The target is a DUF6881 domain-containing protein from Archangiaceae.

Target sequence: MRYSAVRWLHPGQDFPVLLLSEHDDAGWEQRKVDVYRDGRVGFADAQEAHETQLACVRIPGLDDVAKEMAFDPTVLTREEFEHHWARRKSGGTDYWKSVLRSHGRTPGP

Starting nanobody, numbered sequentially along the chain: QLQLVESGGGLVQAGGSMRLSCAASRNTDYYTVGWHRQAPGKQRELVAKILGDRTNYADSVKGRFTISRDNTKNTVYLQMNSLKVEDTAVYYCAAFDIETGEIYWGQGTQVTVSS

The two are predicted to dock like this:
């Protein structure tokens, strides 16, 4: 399993600005949390989808993500991902705005 | 508007080294700065990029090329070592404004690696 945080660098409010993902070793997304500038989130796994869905294409590695100038990927630990995943439903906008700040993303109103 | 000027290209023998420079008209702290290259008959591809202290490289250049930034000179460098003939291309500096989503390109500099 591979864990990543991808900053999506764009000025808008309608797409996530931080993408938290779990991928298997073949590059298939298993879980995700998409964080928006105002602290809203989408999340998905094999059983449930809320405001997003699992990717339908494989990601071979973060270097492929980084080919886009608008994407800034970093590696997460399993522990960091599990902490955020556990809060996908119970985390409020204040929690997710703090997660944005810890990744260098300024939250919106 | 951000202006970018590349320099440092030229002819080099395989196995040699070369450093490219990308001088920006202003500070690039809020830009991702990247080097792209385009060989004849091929698509332009990202070679390396830098945002803050974070760098990323294409697989074909990992371990051979290093991107770095000198904010006191508003300049981004690409140090190219162990050059191969397949590195022959026009190299372009690009800056992506992380706030607006706009991308700015330099004019390009030719790198030719001879066997």
């Amino acid at each position: 399993m591979r864990y990543s945080a991808v900053r999506w660098l764009h000025p808008g409010q309608d797409f996530p600005v931080l993408l938290l993902s779990e991928h298997d070793d073949a590059g298939w997304e298993q879980r995700k949390v998409d964080v928006y500038r105002d602290g809203r989130v989408g999340f998905a796994d094999a059983q449930e989808a809320h405001e997003t869905q699992l990717a339908c294409v494989r990601i071979p590695g973060l270097d492929d993500v980084a080919k886009e100038m608008a994407f800034d990927p970093t590696v997460l630990t399993r522990e960091e991902f599990e902490h955020h995943w556990a809060r996908r439903k119970s985390g409020g906008t204040d929690y997710w705005k703090s997660v944005l700040r810890s990744h260098g993303r300024t939250p919106g109103p | 508007q951000l202006q970018l000027v590349e320099s440092g290209g030229g002819l080099v023998q395989a196995g040699g080294s070369m450093r490219l420079s990308c001088a920006a008209s202003r500070n690039t702290d809020y830009y991702t700065v990247g080097w792209h290259r385009q060989a004849p008959g091929k698509q332009r591809e990202l070679v390396a990029k830098i945002l803050g202290d974070r760098t990323n490289y294409a697989d074909s250049v990992k371990g051979r090329f290093t991107i770095s930034r000198d904010n006191t000179k508003n300049t981004v460098y690409l140090q190219m070592n162990s050059l191969k003939v397949e590195d022959t291309a026009v190299y372009y500096c690009a800056a992506f404004d992380i706030e607006t989503g706009e991308i700015y390109w330099g004019q390009g500099t030719q790198v030719t690696v001879s066997s």

All structures and binding outcomes here are computed predictions, not measurements.

## Candidate 1: R54Y

With R54Y in CDR2, the complex is predicted to form far less readily than with the starting design, which remains the current lead. The binder's R54 lies against target D72 and T74 and forms a salt bridge with D72, despite the nearby positive charge of target R7. The tyrosine variant cannot be placed reliably, plausibly because that bridge is lost.

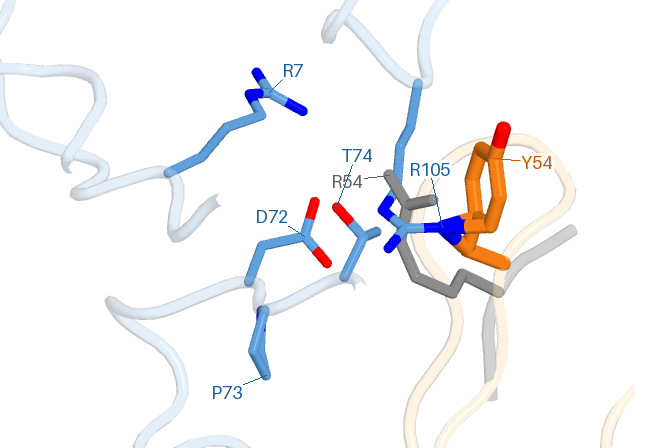
R54Y, with the old side chain in gray, the new one in orange, and target R7, D72 and T74 in blue. Each close-up shows one of several predicted models, with close polar atoms joined by dashes; some don't hold up in repeat predictions, and the text doesn't count them.

## Candidate 2: I98A

After I98A in CDR3, the binder is predicted to bind tighter, and this becomes the current lead. Alanine keeps isoleucine's contact with target L9 and adds one with target P107. The smaller side chain may let the two surfaces settle closer together.

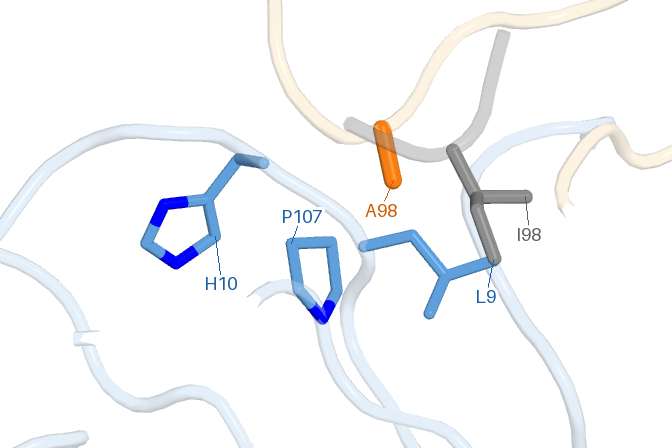
I98A beside target L9, H10 and P107.

## Candidate 3: Y30A

The modelled complex with Y30A in CDR1 is looser than with the current lead, so tyrosine stays. Its ring rests against target R105, whereas alanine makes no lasting contact. Losing that interaction probably accounts for the decline.

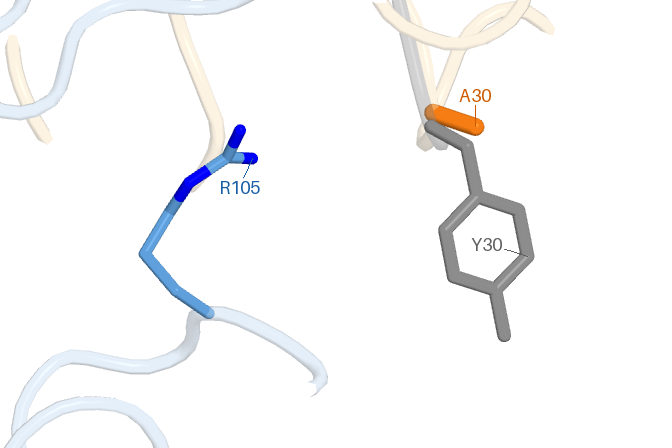
Y30A beside target R105.

## Candidate 4: R54I

The predicted consequence of R54I is greatly weakened binding, and the mutation is dropped. No dependable binding arrangement emerges. Isoleucine, like tyrosine, offers hydrophobic surface but cannot pair with the charge of target D72, again suggesting that the salt bridge matters.

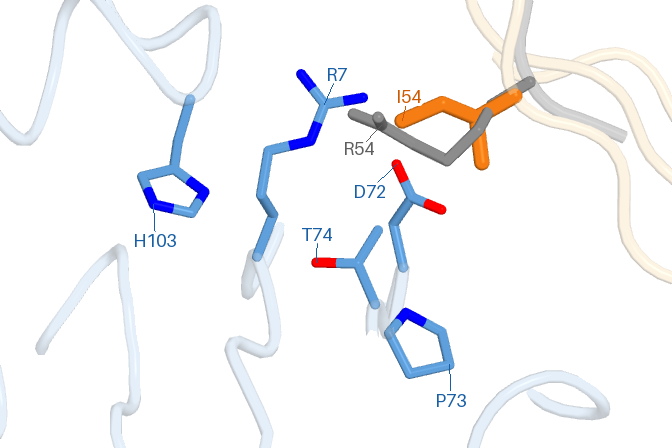
R54I near target R7, D72 and T74.

## Candidate 5: F96Y/A98P

For the CDR3 variant F96Y/A98P, we'd expect stronger binding than the current lead's, and both mutations are carried forward. The binder's Y96 retains phenylalanine's contacts with target L9, M69 and A70 and adds a hydrogen bond to the L9 backbone. Proline still touches target L9 but loses P107. The hydrogen bond is an attractive explanation, though this pair alone cannot assign credit.

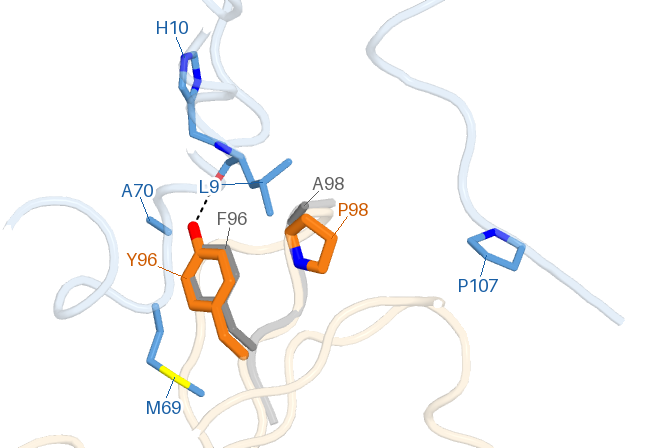
F96Y/A98P with target L9, M69, A70 and P107.

## Candidate 6: N56Y/G101M

If the binder takes on N56Y/G101M, the complex is expected to form about as readily, so the current lead stands. In CDR2, tyrosine meets target A66 as asparagine does. In CDR3, glycine only grazes target P11, while methionine lies against both H10 and P11. Binder T32 also gains a hydrogen bond to the backbone of target M69. These additions bring no net benefit, so they may be minor or offset by a cost.

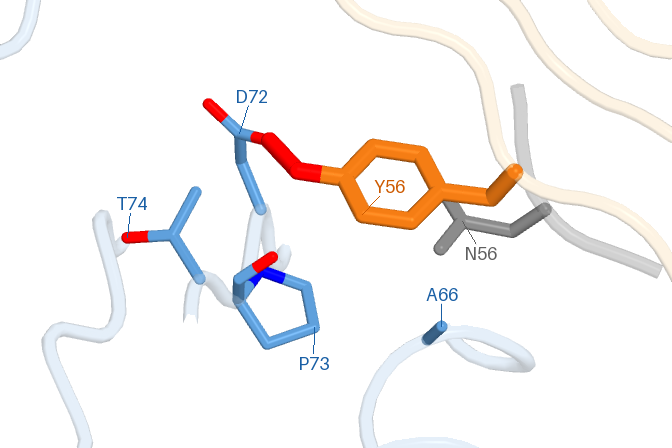
N56Y with target A66, D72, P73 and T74.

## Candidate 7: P98A

After P98A, the binder is predicted to bind much as before, and proline stays. Either residue contacts target L9. Because this variant differs from candidate 2 only by F96Y, it points to the tyrosine as the source of candidate 5's gain.

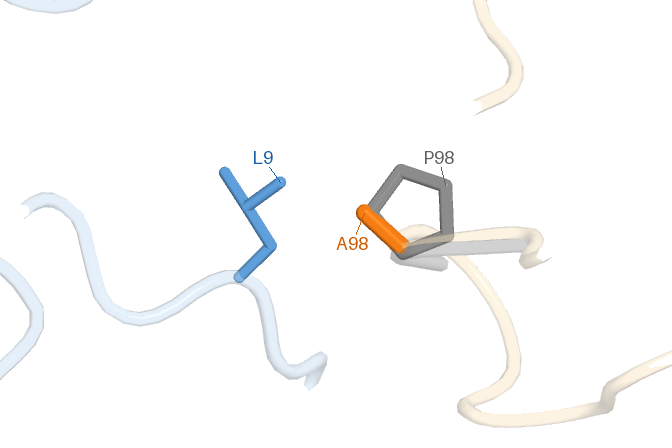
P98A beside target L9.

## Candidate 8: Y30R/G52A

The computed complex with Y30R/G52A is about as tight as the current lead's, and neither mutation is kept. Binder Y30 now merely brushes target G108, and arginine finds no steady partner. CDR2 position 52 has none as either glycine or alanine, so there appears to be little to lose.

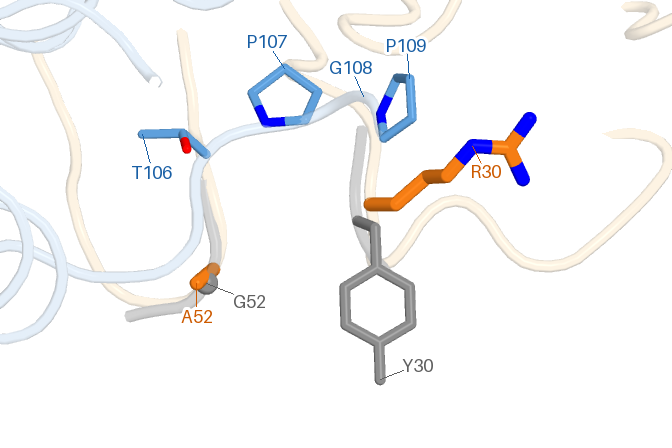
Y30R/G52A with target T106 through P109.

## Candidate 9: Y96W/P98L

The predicted effect of Y96W/P98L is much weaker binding, and the pair is discarded. Both original residues contact target L9, but the variant has no reliable placement. Tryptophan lacks tyrosine's hydroxyl, and either larger side chain could crowd this target loop.

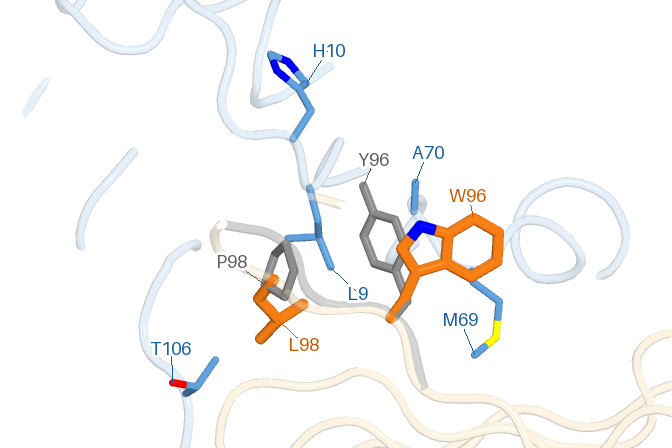
Y96W/P98L laid onto the current lead's pose, with target L9, H10, M69 and A70.

## Candidate 10: A94K/E99W

For A94K/E99W in CDR3, we'd expect far weaker binding, so the current lead is unchanged. Binder A94 and E99 only skim target M69 and P11, respectively, and the variant's position on the target is uncertain. A charged lysine beside the hydrophobic M69 could be costly, as could tryptophan's bulk.

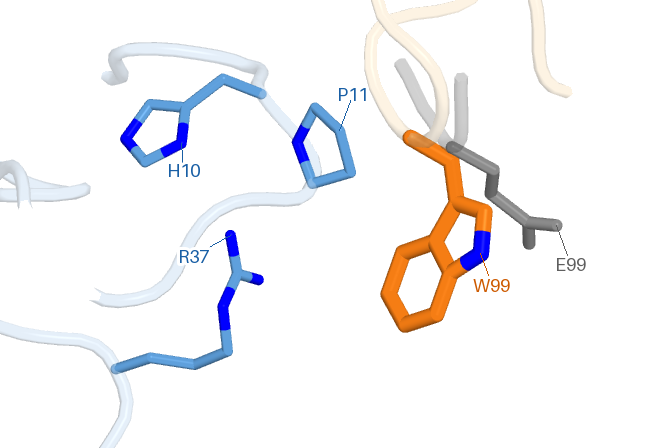
E99W laid onto the current lead's pose, with target H10, P11 and R37.

## Candidate 11: G34W/R54H

With G34W/R54H, the complex is predicted to form far less readily, and neither mutation is retained. No convincing bound structure results. Binder G34, in CDR1, sits just within reach of target M69, where tryptophan may not fit. Histidine, shorter than arginine and mostly neutral, is also a doubtful partner for target D72.

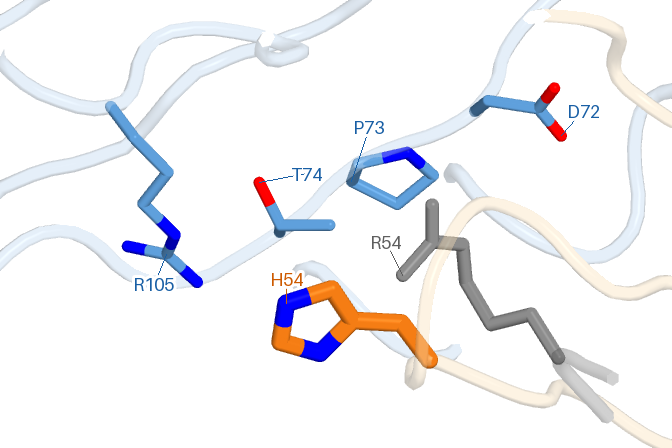
R54H near target D72, P73 and T74.

## Candidate 12: R54E/Y96L

After R54E/Y96L, the binder is expected to bind far more loosely, and the pair is dropped. Its placement is unresolved, but chemistry suggests two costs. Glutamate would repel target D72, and leucine cannot supply tyrosine's side-chain hydrogen bond to target L9.

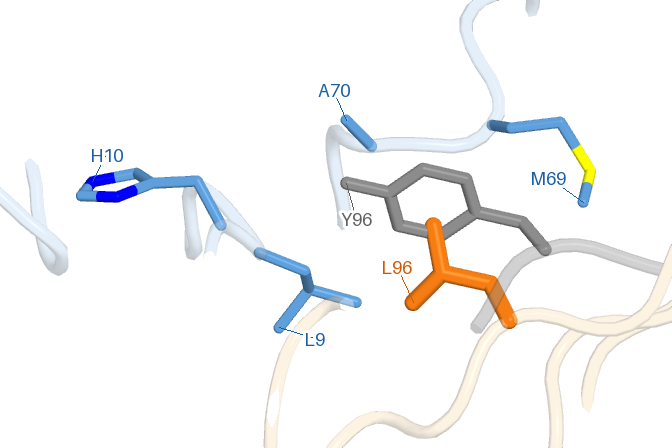
Y96L among target L9, H10, M69 and A70.

## Candidate 13: A95M/Y96F

The modelled complex with A95M/Y96F is far looser than with the current lead, which stays. Methionine loses alanine's faint contact with target M69. Phenylalanine still meets target L9, M69 and A70 but lacks the hydrogen bond, and binder R54 loses its packing against target D72. Since earlier leads tolerate phenylalanine, methionine may contribute by shifting CDR3.

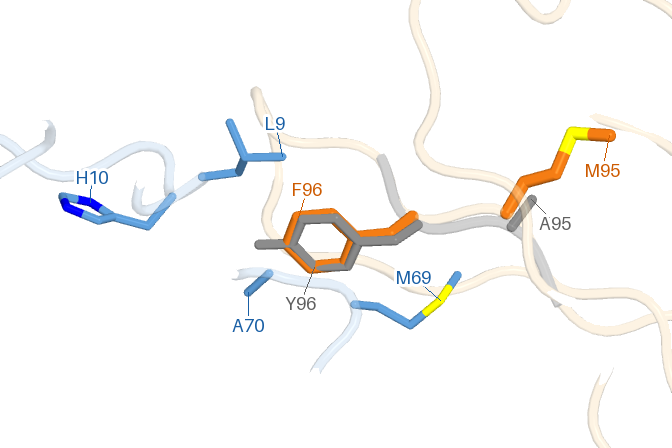
A95M/Y96F with target L9, H10, M69 and A70.

## Candidate 14: T32L/R54K

The computed consequence of T32L/R54K is sharply weakened binding, so both are set aside. The variant cannot be positioned with confidence. Leucine enlarges a CDR1 residue that already touches target M69, while lysine keeps the charge facing target D72 but changes its reach and geometry. Whether lysine alone would serve remains open.

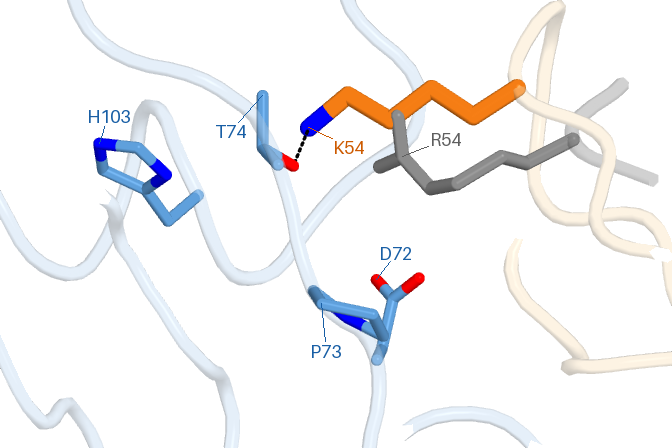
R54K near target D72, P73 and T74.

## Candidate 15: N56Y

For N56Y alone, we'd expect weaker binding than the current lead's, and asparagine stays. Tyrosine keeps the contact with target A66, reaches target D63 and hydrogen-bonds to its backbone, so the contacts do not explain the loss. The result suggests that G101M offsets a penalty in candidate 6.

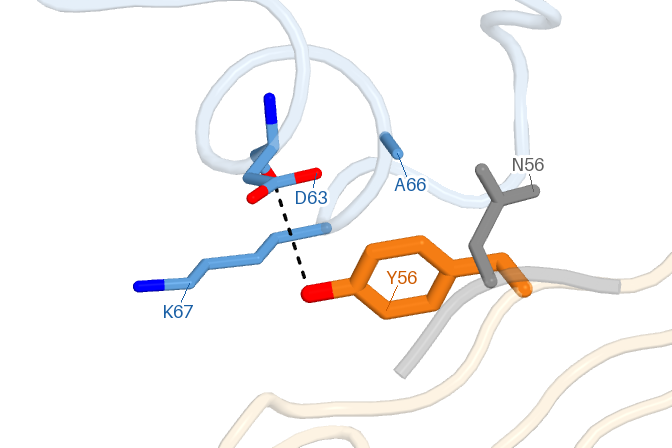
N56Y beside target D63, A66 and K67.

## Candidate 16: Y30D

If the binder carries Y30D, the complex is predicted to form about as readily, leaving the current lead in place. Aspartate gives up a glancing contact with target G108 and gains no stable replacement. In this background, the position appears to tolerate either charge.

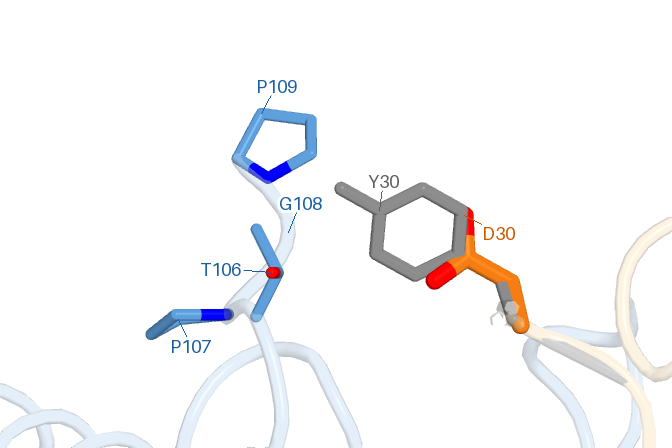
Y30D with target T106 through P109.

## Candidate 17: T32F

After T32F, the binder is predicted to bind far more loosely, so threonine is retained. Threonine fits against target M69, whereas the phenylalanine variant yields no trustworthy complex. The site probably needs a small or polar side chain, which would also fit the result for T32L/R54K.

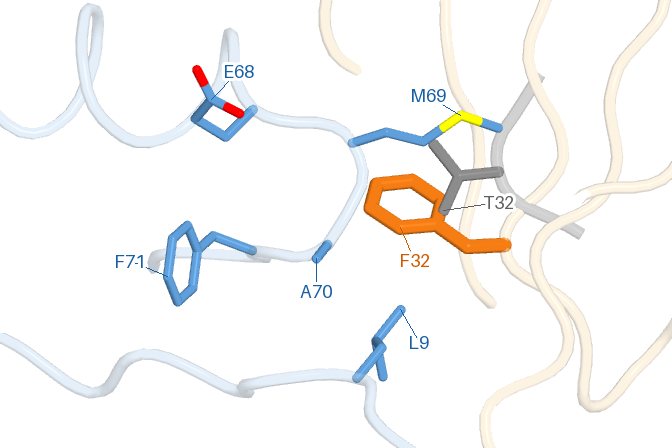
T32F with target L9 and E68 through F71.

## Candidate 18: K49S

The complex with K49S in CDR2 is expected to be far looser than the current lead's, and lysine stays. Binder K49 hydrogen-bonds to the backbone of target A66, E68 and F71 and lies against A66 and M69. The variant has no credible placement, presumably because serine lacks the reach and charge to engage those carbonyls.

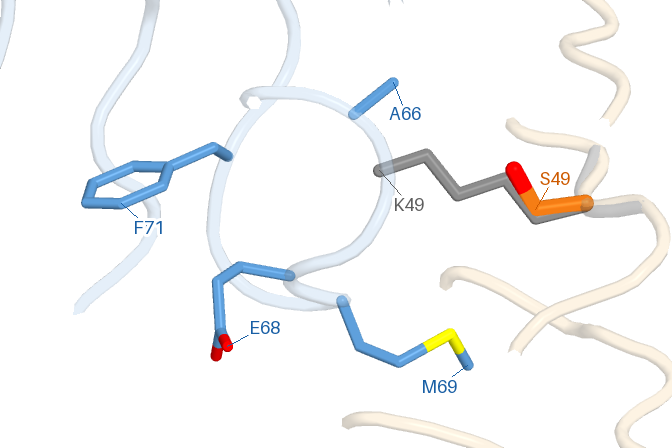
K49S laid onto the current lead's pose, with target A66, E68, M69 and F71.

## Candidate 19: Y30D/G101M

The predicted consequence of Y30D/G101M is strengthened binding, and both mutations enter the current lead. Aspartate again has no lasting target contact, while methionine replaces glycine's light touch on target P11 with packing against H10 and P11. Since Y30D alone is neutral, G101M is the likely contributor, in agreement with candidates 6 and 15.

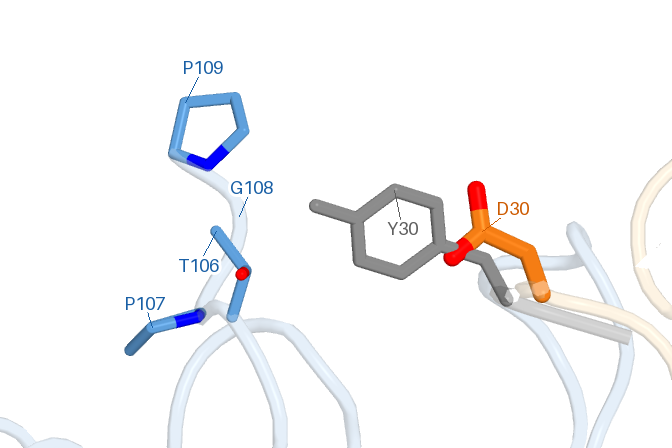
Y30D alongside target T106 through P109.

## What the target favors

The best design overall is candidate 19, which carries Y30D/F96Y/I98P/G101M and is predicted to bind far better than the starting nanobody.

Final sequence: QLQLVESGGGLVQAGGSMRLSCAASRNTDDYTVGWHRQAPGKQRELVAKILGDRTNYADSVKGRFTISRDNTKNTVYLQMNSLKVEDTAVYYCAAYDPETMEIYWGQGTQVTVSS

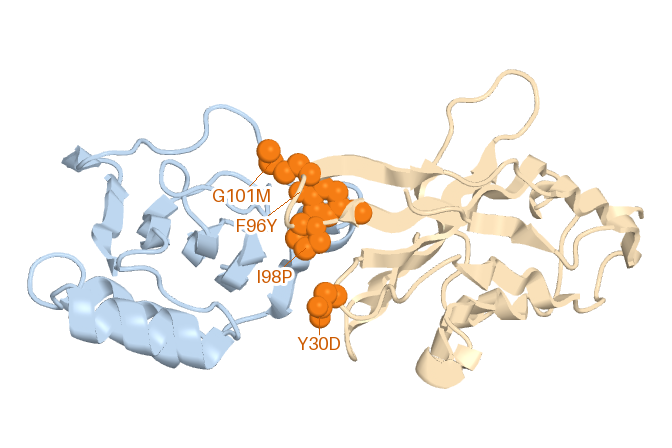
The final complex, with the target pale blue, the binder pale orange and the side chains changed from the start as orange spheres.

The predictions favor a binder that surrounds target M69 and holds the neighboring backbone and strand. That calls for lysine at binder position 49, bonding to backbone carbonyls, and arginine at 54, pairing with target D72. Every variant lacking R54 fares far worse, though only tyrosine and isoleucine are tested alone. Threonine suits position 32, where it touches M69 and, in the final design, hydrogen-bonds to its backbone. Binder H36, L46, L51 and K62 contact target M69, K67, D72 and D63, respectively, but their importance is untested.

Along the target's L9 to P11 loop, the predictions favor tyrosine at binder position 96 for its ring and hydroxyl, a compact proline or alanine at 98, and methionine at 101 for added nonpolar contact. Position 30 accepts charged residues in the later designs, although alanine is unfavorable earlier.

The predictions argue against shortening binder K49, removing the charge of R54, or placing phenylalanine at 32 or tyrosine at 56. Larger residues at binder positions 34, 94 and 95, all close to target M69, also look risky, as do tryptophan and leucine at 96, but that evidence comes only from paired mutations.